The binder, an antibody Fv, covers one face of a helix on an archaeal MIP18 family-like domain-containing protein, together with a neighboring strand and nearby loops. The helix is acidic near its start and rich in arginine farther along, while the strand offers both hydrophobic and acidic side chains.

Target sequence: MSEASSAIHRTVARTLRKRKDPHGKSITDPAVLKGVEIDDAGIVELWIRPSNPHCPCCLDDLIDLRGVLKKQRGILACHIEVVGIPQSDRWTAAVNE

Starting design: VH: QVQLVQSGAEVKKPGASVKVSCKASGYTFTDYYIHWVRQAPGQGLEWMGYINANSGGTSYHQNFKDRVTMTRDTSISTAYMELSRLRSDDTAVYYCARDLSADDGNLGMDIWGQGTTVTVSS VL: DIVMSQSPSSLSASVGDRVTITCKSSQSLRSSTNGVFLVAWYQQKPGKSPKLLIYWALIRASGVPDRFSGSGSGTDFTLTISSLQPEDFATYYCQQNLDGITFGQGTKLEIK

The two are predicted to dock like this:
Amino acid sequence: MSEASSAIHRTVARTLRKRKDPHGKSITDPAVLKGVEIDDAGIVELWIRPSNPHCPCCLDDLIDLRGVLKKQRGILACHIEVVGIPQSDRWTAAVNE
Amino acid sequence: QVQLVQSGAEVKKPGASVKVSCKASGYTFTDYYIHWVRQAPGQGLEWMGYINANSGGTSYHQNFKDRVTMTRDTSISTAYMELSRLRSDDTAVYYCARDLSADDGNLGMDIWGQGTTVTVSS
Amino acid sequence: DIVMSQSPSSLSASVGDRVTITCKSSQSLRSSTNGVFLVAWYQQKPGKSPKLLIYWALIRASGVPDRFSGSGSGTDFTLTISSLQPEDFATYYCQQNLDGITFGQGTKLEIK
């Protein structure tokens, strides 16, 4: 196992545990964070159910979260799959544009 | 490669002490905590405590706090666990393990040493 | 200490089977700070050191095959192997780290 792989997991965990959405709910809350996949190449995938499916601020927050993760050392790509809401495909497209 | 390499097997008498070393390589030693976990023959895993490799700060499980000392030497990237006043039920394999998270919450022990067998017999 | 009770203590299964191992804690393992469940799963083969499989109840560690998954909430947590392989013969441990660290007693998985 490479140190680069461990560093990616540490960075993602650190970023997520500190982050709250615009409504004050932790991104790591089980109602919000539905899944995480991190491969050894640095591709990060998150499955997120937004706290408020009718709020543009939640969409903007996910765009920002993806941007923050993409800038981290070792993260090659980041995809956020929006789940559990109406129009989730449109949200997913907008977040990952 | 990232690895933790431990000192060799020990045979001790009751009442003695043992000091096990754990040398880290392939990563920045001071960025991570080191845990010590033991496993008696045929038994499960028992957490003993951890050391912050950077600060030297420790946290010990209550069952060991009066007999265990965890230290490190950052110049040679090595952690140590010393257990005193040994008794026969201290016979176990002793592991050092790196915590994936230094202090941002508990993630898990992602790298383990090979284990050190300590046998306590009269 | 928070007690972690695993079940079953042992099981036998065939290659290709879906295997489920459960762990029940004596109190909720949800972090009051950020809502994650502070649970990890380990695999240990005879004569070898443990290997981290899952952390935060659901995140697969580096290099772990995708047939391993974690789930659960509150006090009840599950490790699932979706299609058992011959190399999955091992003992599996859950671990809480909400208050100190406690391991479950282990589940020995044997291949028929």

Numbering is sequential along each chain rather than following an antibody scheme. Binder residues are marked heavy or light, and all others belong to the target. Every structure and change in binding described here is computed, not measured. Each variant is made from the working design, the best so far, and compared with it.

The first variant is heavy Y32K, in CDR-H1, where the tyrosine hydrogen-bonds to target Glu3 and lies against Glu3 and Arg10. The replacement is expected to reduce affinity greatly. No reliable bound structure emerges, perhaps because lysine gives up the ring's packing and brings a positive charge near Arg10.

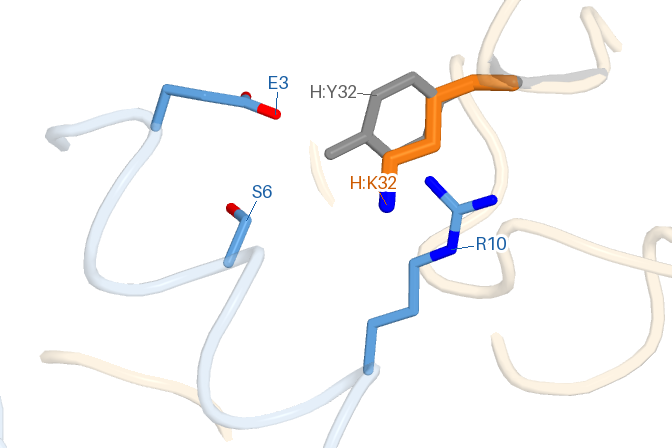
Heavy Y32K is shown with the old side chain in gray, the new one in orange, and target Glu3, Ser6 and Arg10 in blue. Here and below, any dashes link polar atoms that lie close in one sampled model; a bond that most other predictions lack is treated as absent in the text.

Heavy D103Y replaces a CDR-H3 aspartate that only grazes Arg17. The calculation strongly disfavors it and cannot place the binder with confidence. Although the direct contact is slight, a negative charge probably suits this arginine-rich stretch, and tyrosine may also be too bulky.

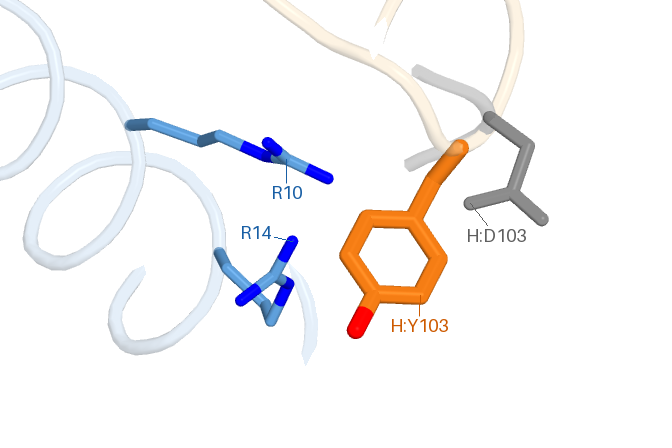
Heavy D103Y is shown with target Arg10 and Arg14.

In CDR-L1, light F37N exchanges a phenylalanine resting on Pro30 for a smaller, polar residue. This is predicted to be helpful, and it joins the working design. The asparagine hardly reaches Pro30, but light Asn34 gains a backbone-to-backbone hydrogen bond with Asp29. Removing the ring may let the two loops settle closer together.

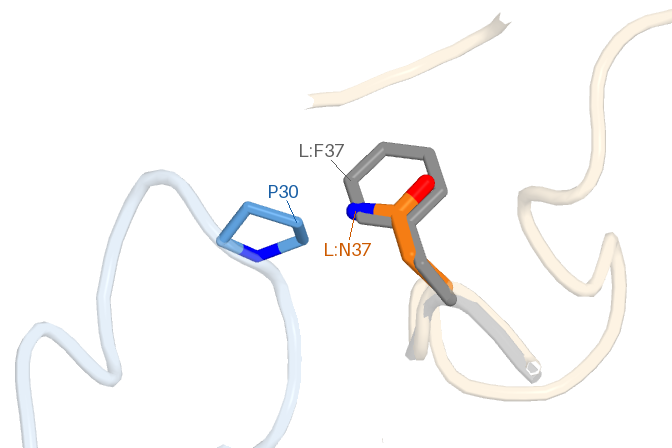
Light F37N is shown beside target Pro30.

Light Y55K alters a framework tyrosine that both hydrogen-bonds to His9 and packs against it. By the model, this variant is far less likely to bind. Its position on the target is uncertain, and a flexible, charged chain is presumably a poor substitute for a ring beside the histidine.

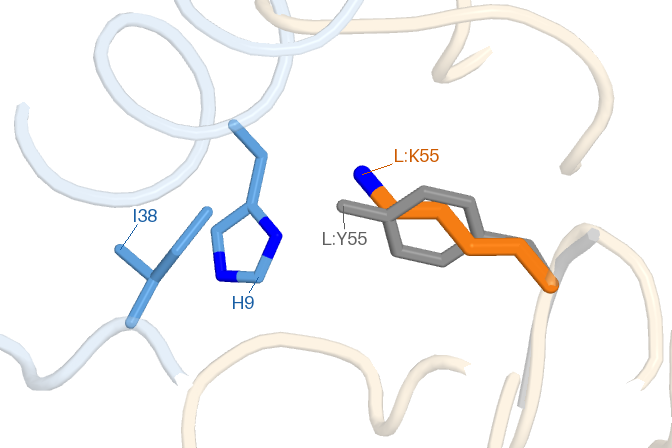
Light Y55K is shown with target His9 and Ile38.

Light Y55S replaces the same partner of His9 with a small residue that retains a hydroxyl. It is predicted to be very harmful, again with no dependable complex. Serine is probably too short to reach the histidine, and the two variants together suggest that the ring matters for both packing and reach.

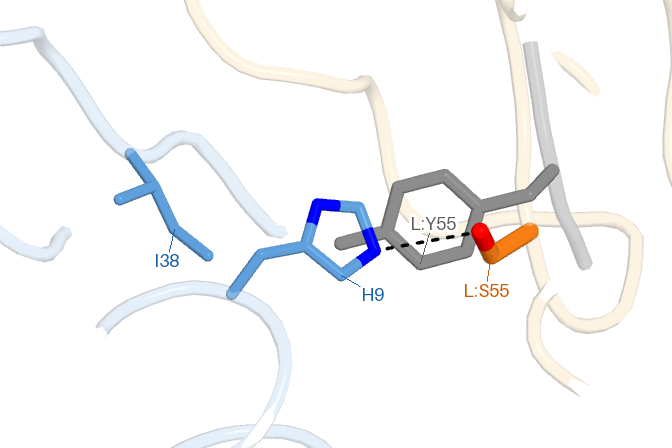
Light Y55S is shown with target His9 and Ile38.

Heavy Y32D returns to the tyrosine that, in the working design, bonds to Glu3 and leans on Arg10. The calculation disfavors it. Aspartate forms a salt bridge with Arg10, and heavy Leu100 now packs against that arginine, but the bond to Glu3 is gone and heavy Arg98 lies close to the like charge of Arg10. Tyrosine seems to serve these oppositely charged target residues better than either charged replacement does.

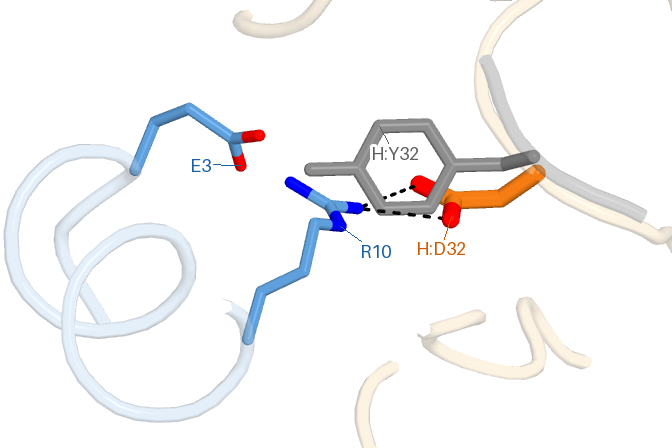
Heavy Y32D is shown with target Glu3 and Arg10.

Heavy R98H and heavy A102D come together in CDR-H3. The arginine makes a salt bridge with Glu3 and a hydrogen bond to Ser6, while the alanine just brushes Arg10. The pair is expected to reduce affinity. Histidine holds no steady contact, aspartate only skims Arg10, Arg14 and Arg17, and heavy Tyr32 loses its bond to Glu3. The loosened hold on Glu3 is a likely cause, though the two replacements cannot be judged separately.

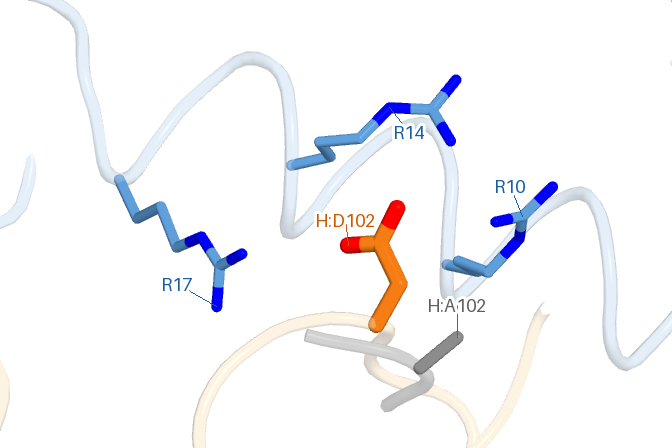
Heavy A102D is shown with target Arg10, Arg14 and Arg17.

Heavy D110M removes a CDR-H3 carboxylate that hydrogen-bonds to Ser6 and sits against Met1. The model finds binding much less likely and gives no trustworthy arrangement of the complex. Methionine is a poor hydrogen-bond acceptor, so loss of the link to Ser6 may be responsible.

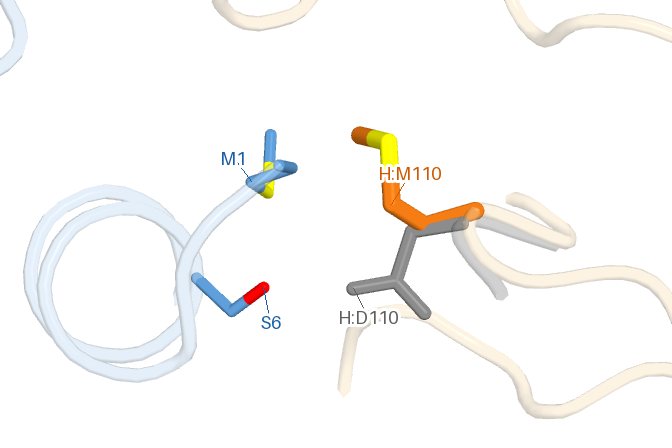
Heavy D110M is shown with target Met1 and Ser6.

Heavy I111Y is combined with light N34W. The isoleucine has marginal contact with Met1, whereas the asparagine makes backbone hydrogen bonds with Thr28 and Asp29. This variant is strongly disfavored by the calculation, which settles on no clear binding mode. Either large ring could crowd the interface, and the effect cannot be assigned to one.

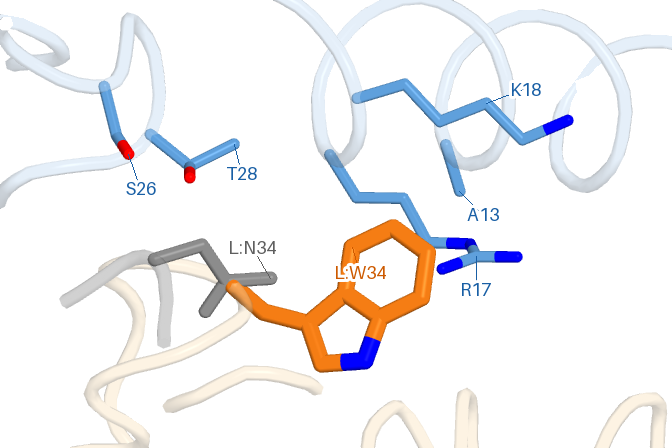
Light N34W is shown with target Ala13, Arg17, Lys18, Ser26 and Thr28.

Heavy D110E and light N34L change the aspartate beside Met1 and Ser6 and the asparagine bonded to Thr28 and Asp29. Together they are predicted to be harmful. Glutamate keeps the aspartate's contacts, but leucine moves to Lys18, packing there and bonding backbone to backbone. Light Gly35 takes over the bond to Thr28, light Trp56 loses its packing there, and heavy Arg98 comes near the like-charged Arg10. The rearranged light-chain loop looks the likelier cause.

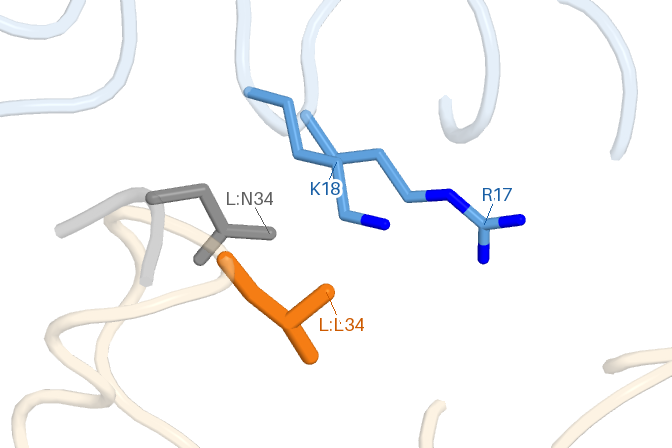
Light N34L is shown with target Arg17 and Lys18.

Heavy L107I and heavy D110W replace the leucine lying on Ala13 and, again, the aspartate that meets Met1 and Ser6. The combination is expected to reduce affinity. Isoleucine still covers Ala13, tryptophan spreads over Met1, Ser6 and His9, and other binder residues gain contacts with His9 and Arg10. However, Ser6 loses its hydrogen bonds to both the aspartate and heavy Arg98, heavy Tyr27 leaves Glu3, and light Asn34 loses its bond to Asp29. The added packing apparently does not repay these losses.

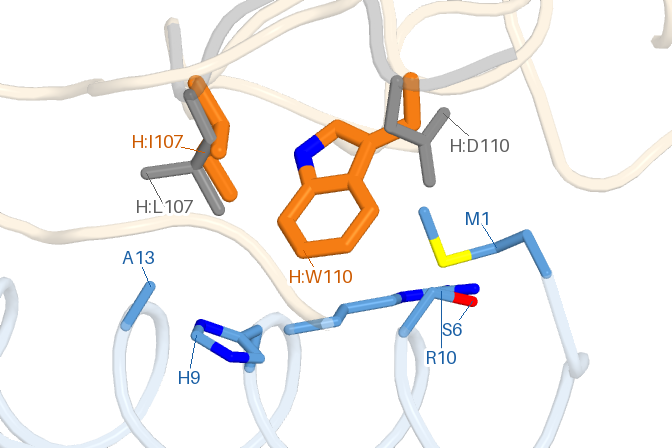
Heavy D110W and heavy L107I are shown with target Met1, Ser6, His9, Arg10 and Ala13.

Heavy D104Q puts a neutral amide in place of a CDR-H3 aspartate that forms a salt bridge with Arg17. The predicted harm is large, and no convincing complex is found. As with heavy Asp103, the basic part of the helix appears to need an acidic partner.

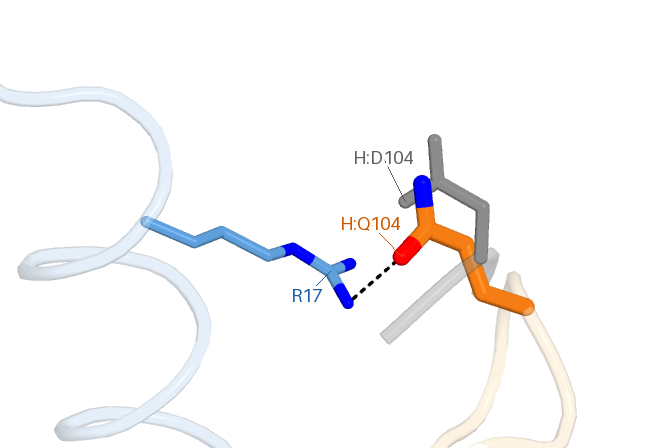
Heavy D104Q is shown with target Arg17.

Light L58F enlarges a CDR-L2 leucine that scarcely reaches Leu33, Gly35 and Val36 of the target. The calculation favors it, and it is carried forward. Phenylalanine packs against all of these residues, probably filling space that leucine leaves open beside the strand. The gain comes despite the loss of a salt bridge between heavy Asp103 and Arg17.

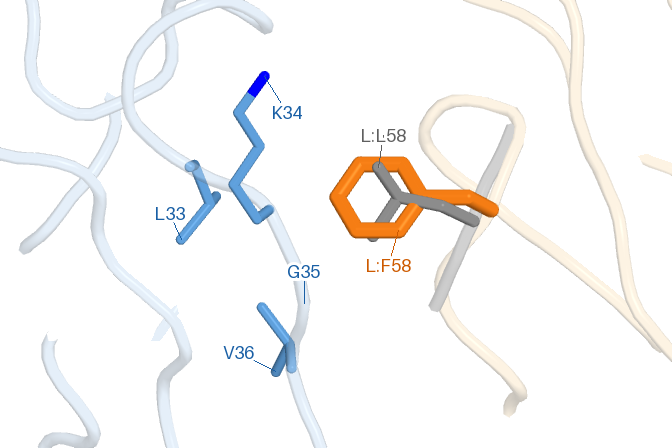
Light L58F is shown with target Leu33, Lys34, Gly35 and Val36.

Heavy L107G takes away the CDR-H3 side chain that covers Ala13. A large drop in affinity is expected, and the bound structure becomes uncertain. Glycine probably leaves a gap over the small alanine and may also make the loop too flexible.

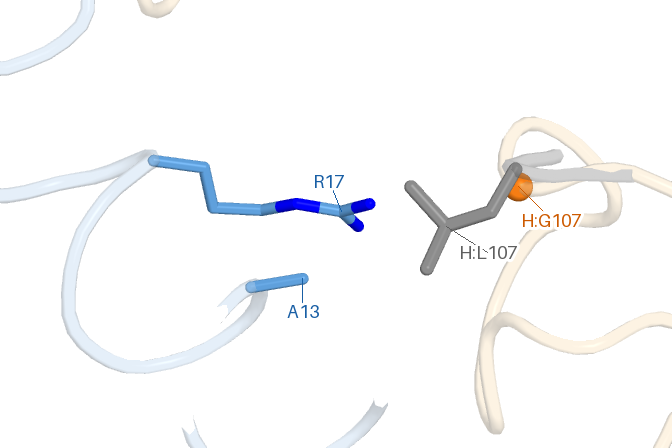
Heavy L107G is shown with target Ala13 and Arg17.

Light T33D is paired with light A61L. The threonine has a backbone hydrogen bond to Ser26, and the alanine lightly touches His9. By the model, this variant is more likely to bind, and both replacements enter the working design. Aspartate makes a backbone hydrogen bond to Lys20, and leucine rests on Met1. Light Ser62 trades a bond to Ser5 for bonds to His9 and the backbone of Ile38, while heavy Tyr27 slips off Glu3. The new packing and hydrogen bonds plausibly explain the gain, but this variant alone cannot divide the credit.

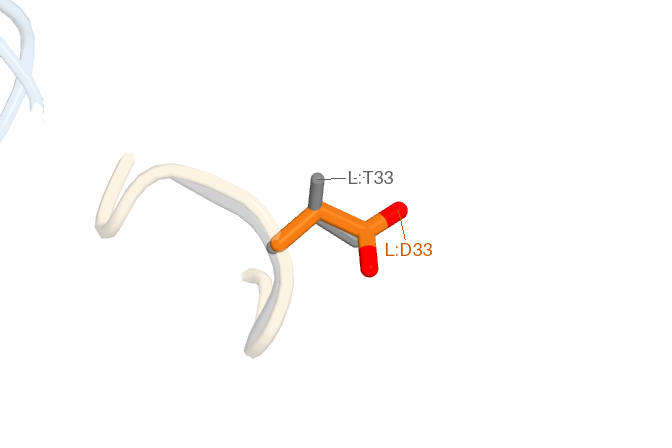
Light T33D is shown, with no target residue near enough to be drawn.

Light N34K replaces the CDR-L1 asparagine, which now hydrogen-bonds to the backbone of Arg17 and uses its own backbone to bond with Thr28 and Asp29. It is predicted to be very harmful. Lysine keeps the bond to Thr28 but merely lies against Arg17, the bond to Asp29 disappears, and light Phe58 comes away from Gly35. As the leucine and tryptophan variants also hint, a short amide seems to fit this spot best, and a positive charge beside Arg17 may add to the cost.

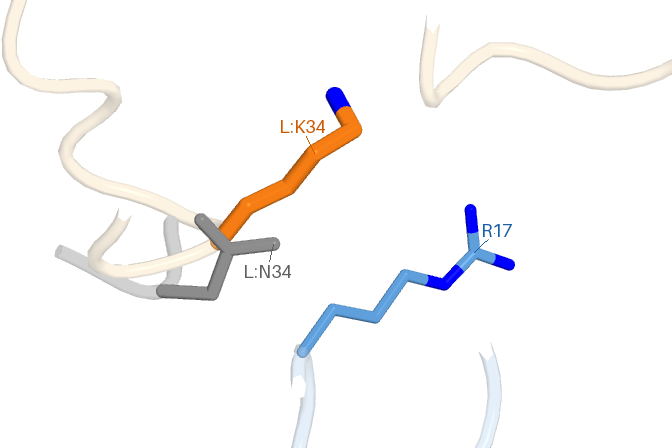
Light N34K is shown with target Arg17.

Light L61Q puts a polar side chain in place of the CDR-L2 leucine resting on Met1. The calculation disfavors it. Glutamine only grazes Ser6 and His9, and light Ser62 also loses its packing against Met1. This suggests that hydrophobic contact with the methionine is useful, and that light A61L contributes to the earlier gain.

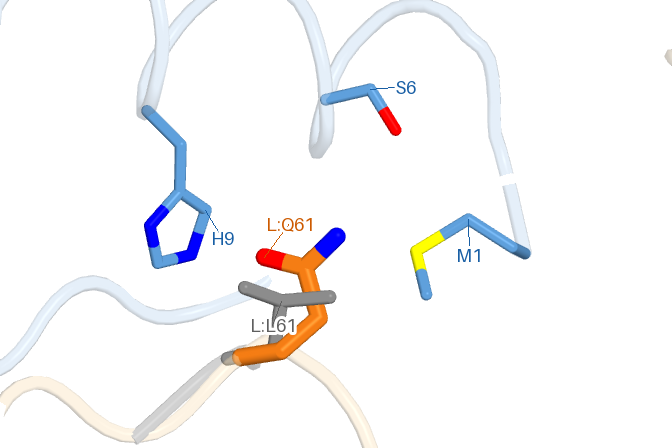
Light L61Q is shown with target Met1, Ser6 and His9.

Heavy D110E and light I59V lengthen the aspartate bonded to Ser6 and shorten the isoleucine lying on Val36. The pair is predicted to be harmless but of no clear benefit, so the working design stays as it is. Glutamate keeps the bond to Ser6 and meets Met1, valine still covers Val36, and heavy Leu100 gains packing against His9. Both replacements appear to preserve the chemistry that matters, which also points to light N34L as the likely source of harm in the earlier pairing with heavy D110E.

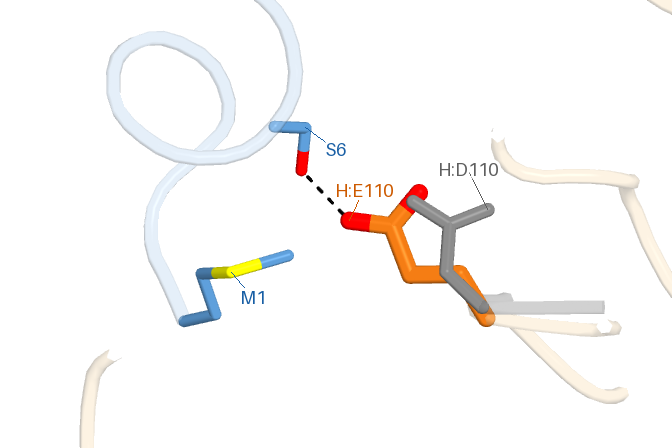
Heavy D110E is shown with target Met1 and Ser6.

The best design overall carries light T33D, light F37N, light L58F and light A61L, with the heavy chain unchanged. The calculation favors it over the start by a wide margin and models its interface with confidence.

Final design: VH: QVQLVQSGAEVKKPGASVKVSCKASGYTFTDYYIHWVRQAPGQGLEWMGYINANSGGTSYHQNFKDRVTMTRDTSISTAYMELSRLRSDDTAVYYCARDLSADDGNLGMDIWGQGTTVTVSS VL: DIVMSQSPSSLSASVGDRVTITCKSSQSLRSSDNGVNLVAWYQQKPGKSPKLLIYWAFIRLSGVPDRFSGSGSGTDFTLTISSLQPEDFATYYCQQNLDGITFGQGTKLEIK

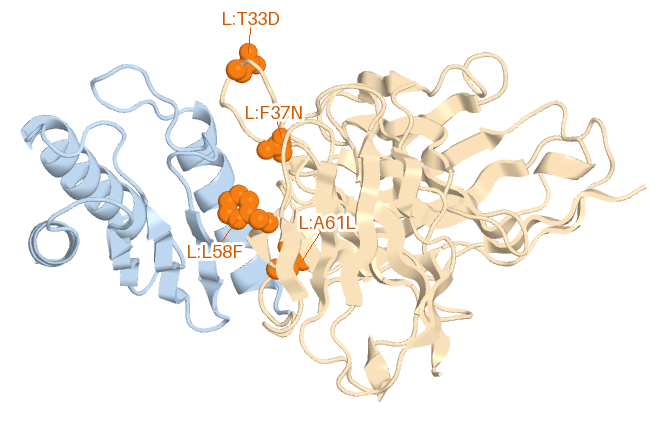
The whole final complex is shown with the target in pale blue, the binder in pale orange, and the side chains that differ from the start as orange spheres.

Along the helix, the predictions favor a binder that matches the target's charges: heavy Arg98 against Glu3, heavy Tyr32 spanning Glu3 and Arg10, and the acidic heavy Asp103 and heavy Asp104 facing the patch formed by Arg14 and Arg17. They also favor a carboxylate at heavy position 110 for Ser6, the ring and hydroxyl of light Tyr55 for His9, and an aliphatic side chain such as heavy Leu107 over Ala13.

Around the helix, they favor hydrophobic cover, with light Phe58 beside the strand, isoleucine or valine at light position 59 on Val36, and light Leu61 on Met1. Against the loop from Thr28 to Pro30, the small, polar light Asn34 and light Asn37 are preferred. By the model, the changes to avoid are putting a charge in place of heavy Tyr32, removing the ring of light Tyr55, neutralizing the CDR-H3 acids that meet the helix, uncovering Ala13 or Met1, and placing a bulky or positive side chain at light position 34.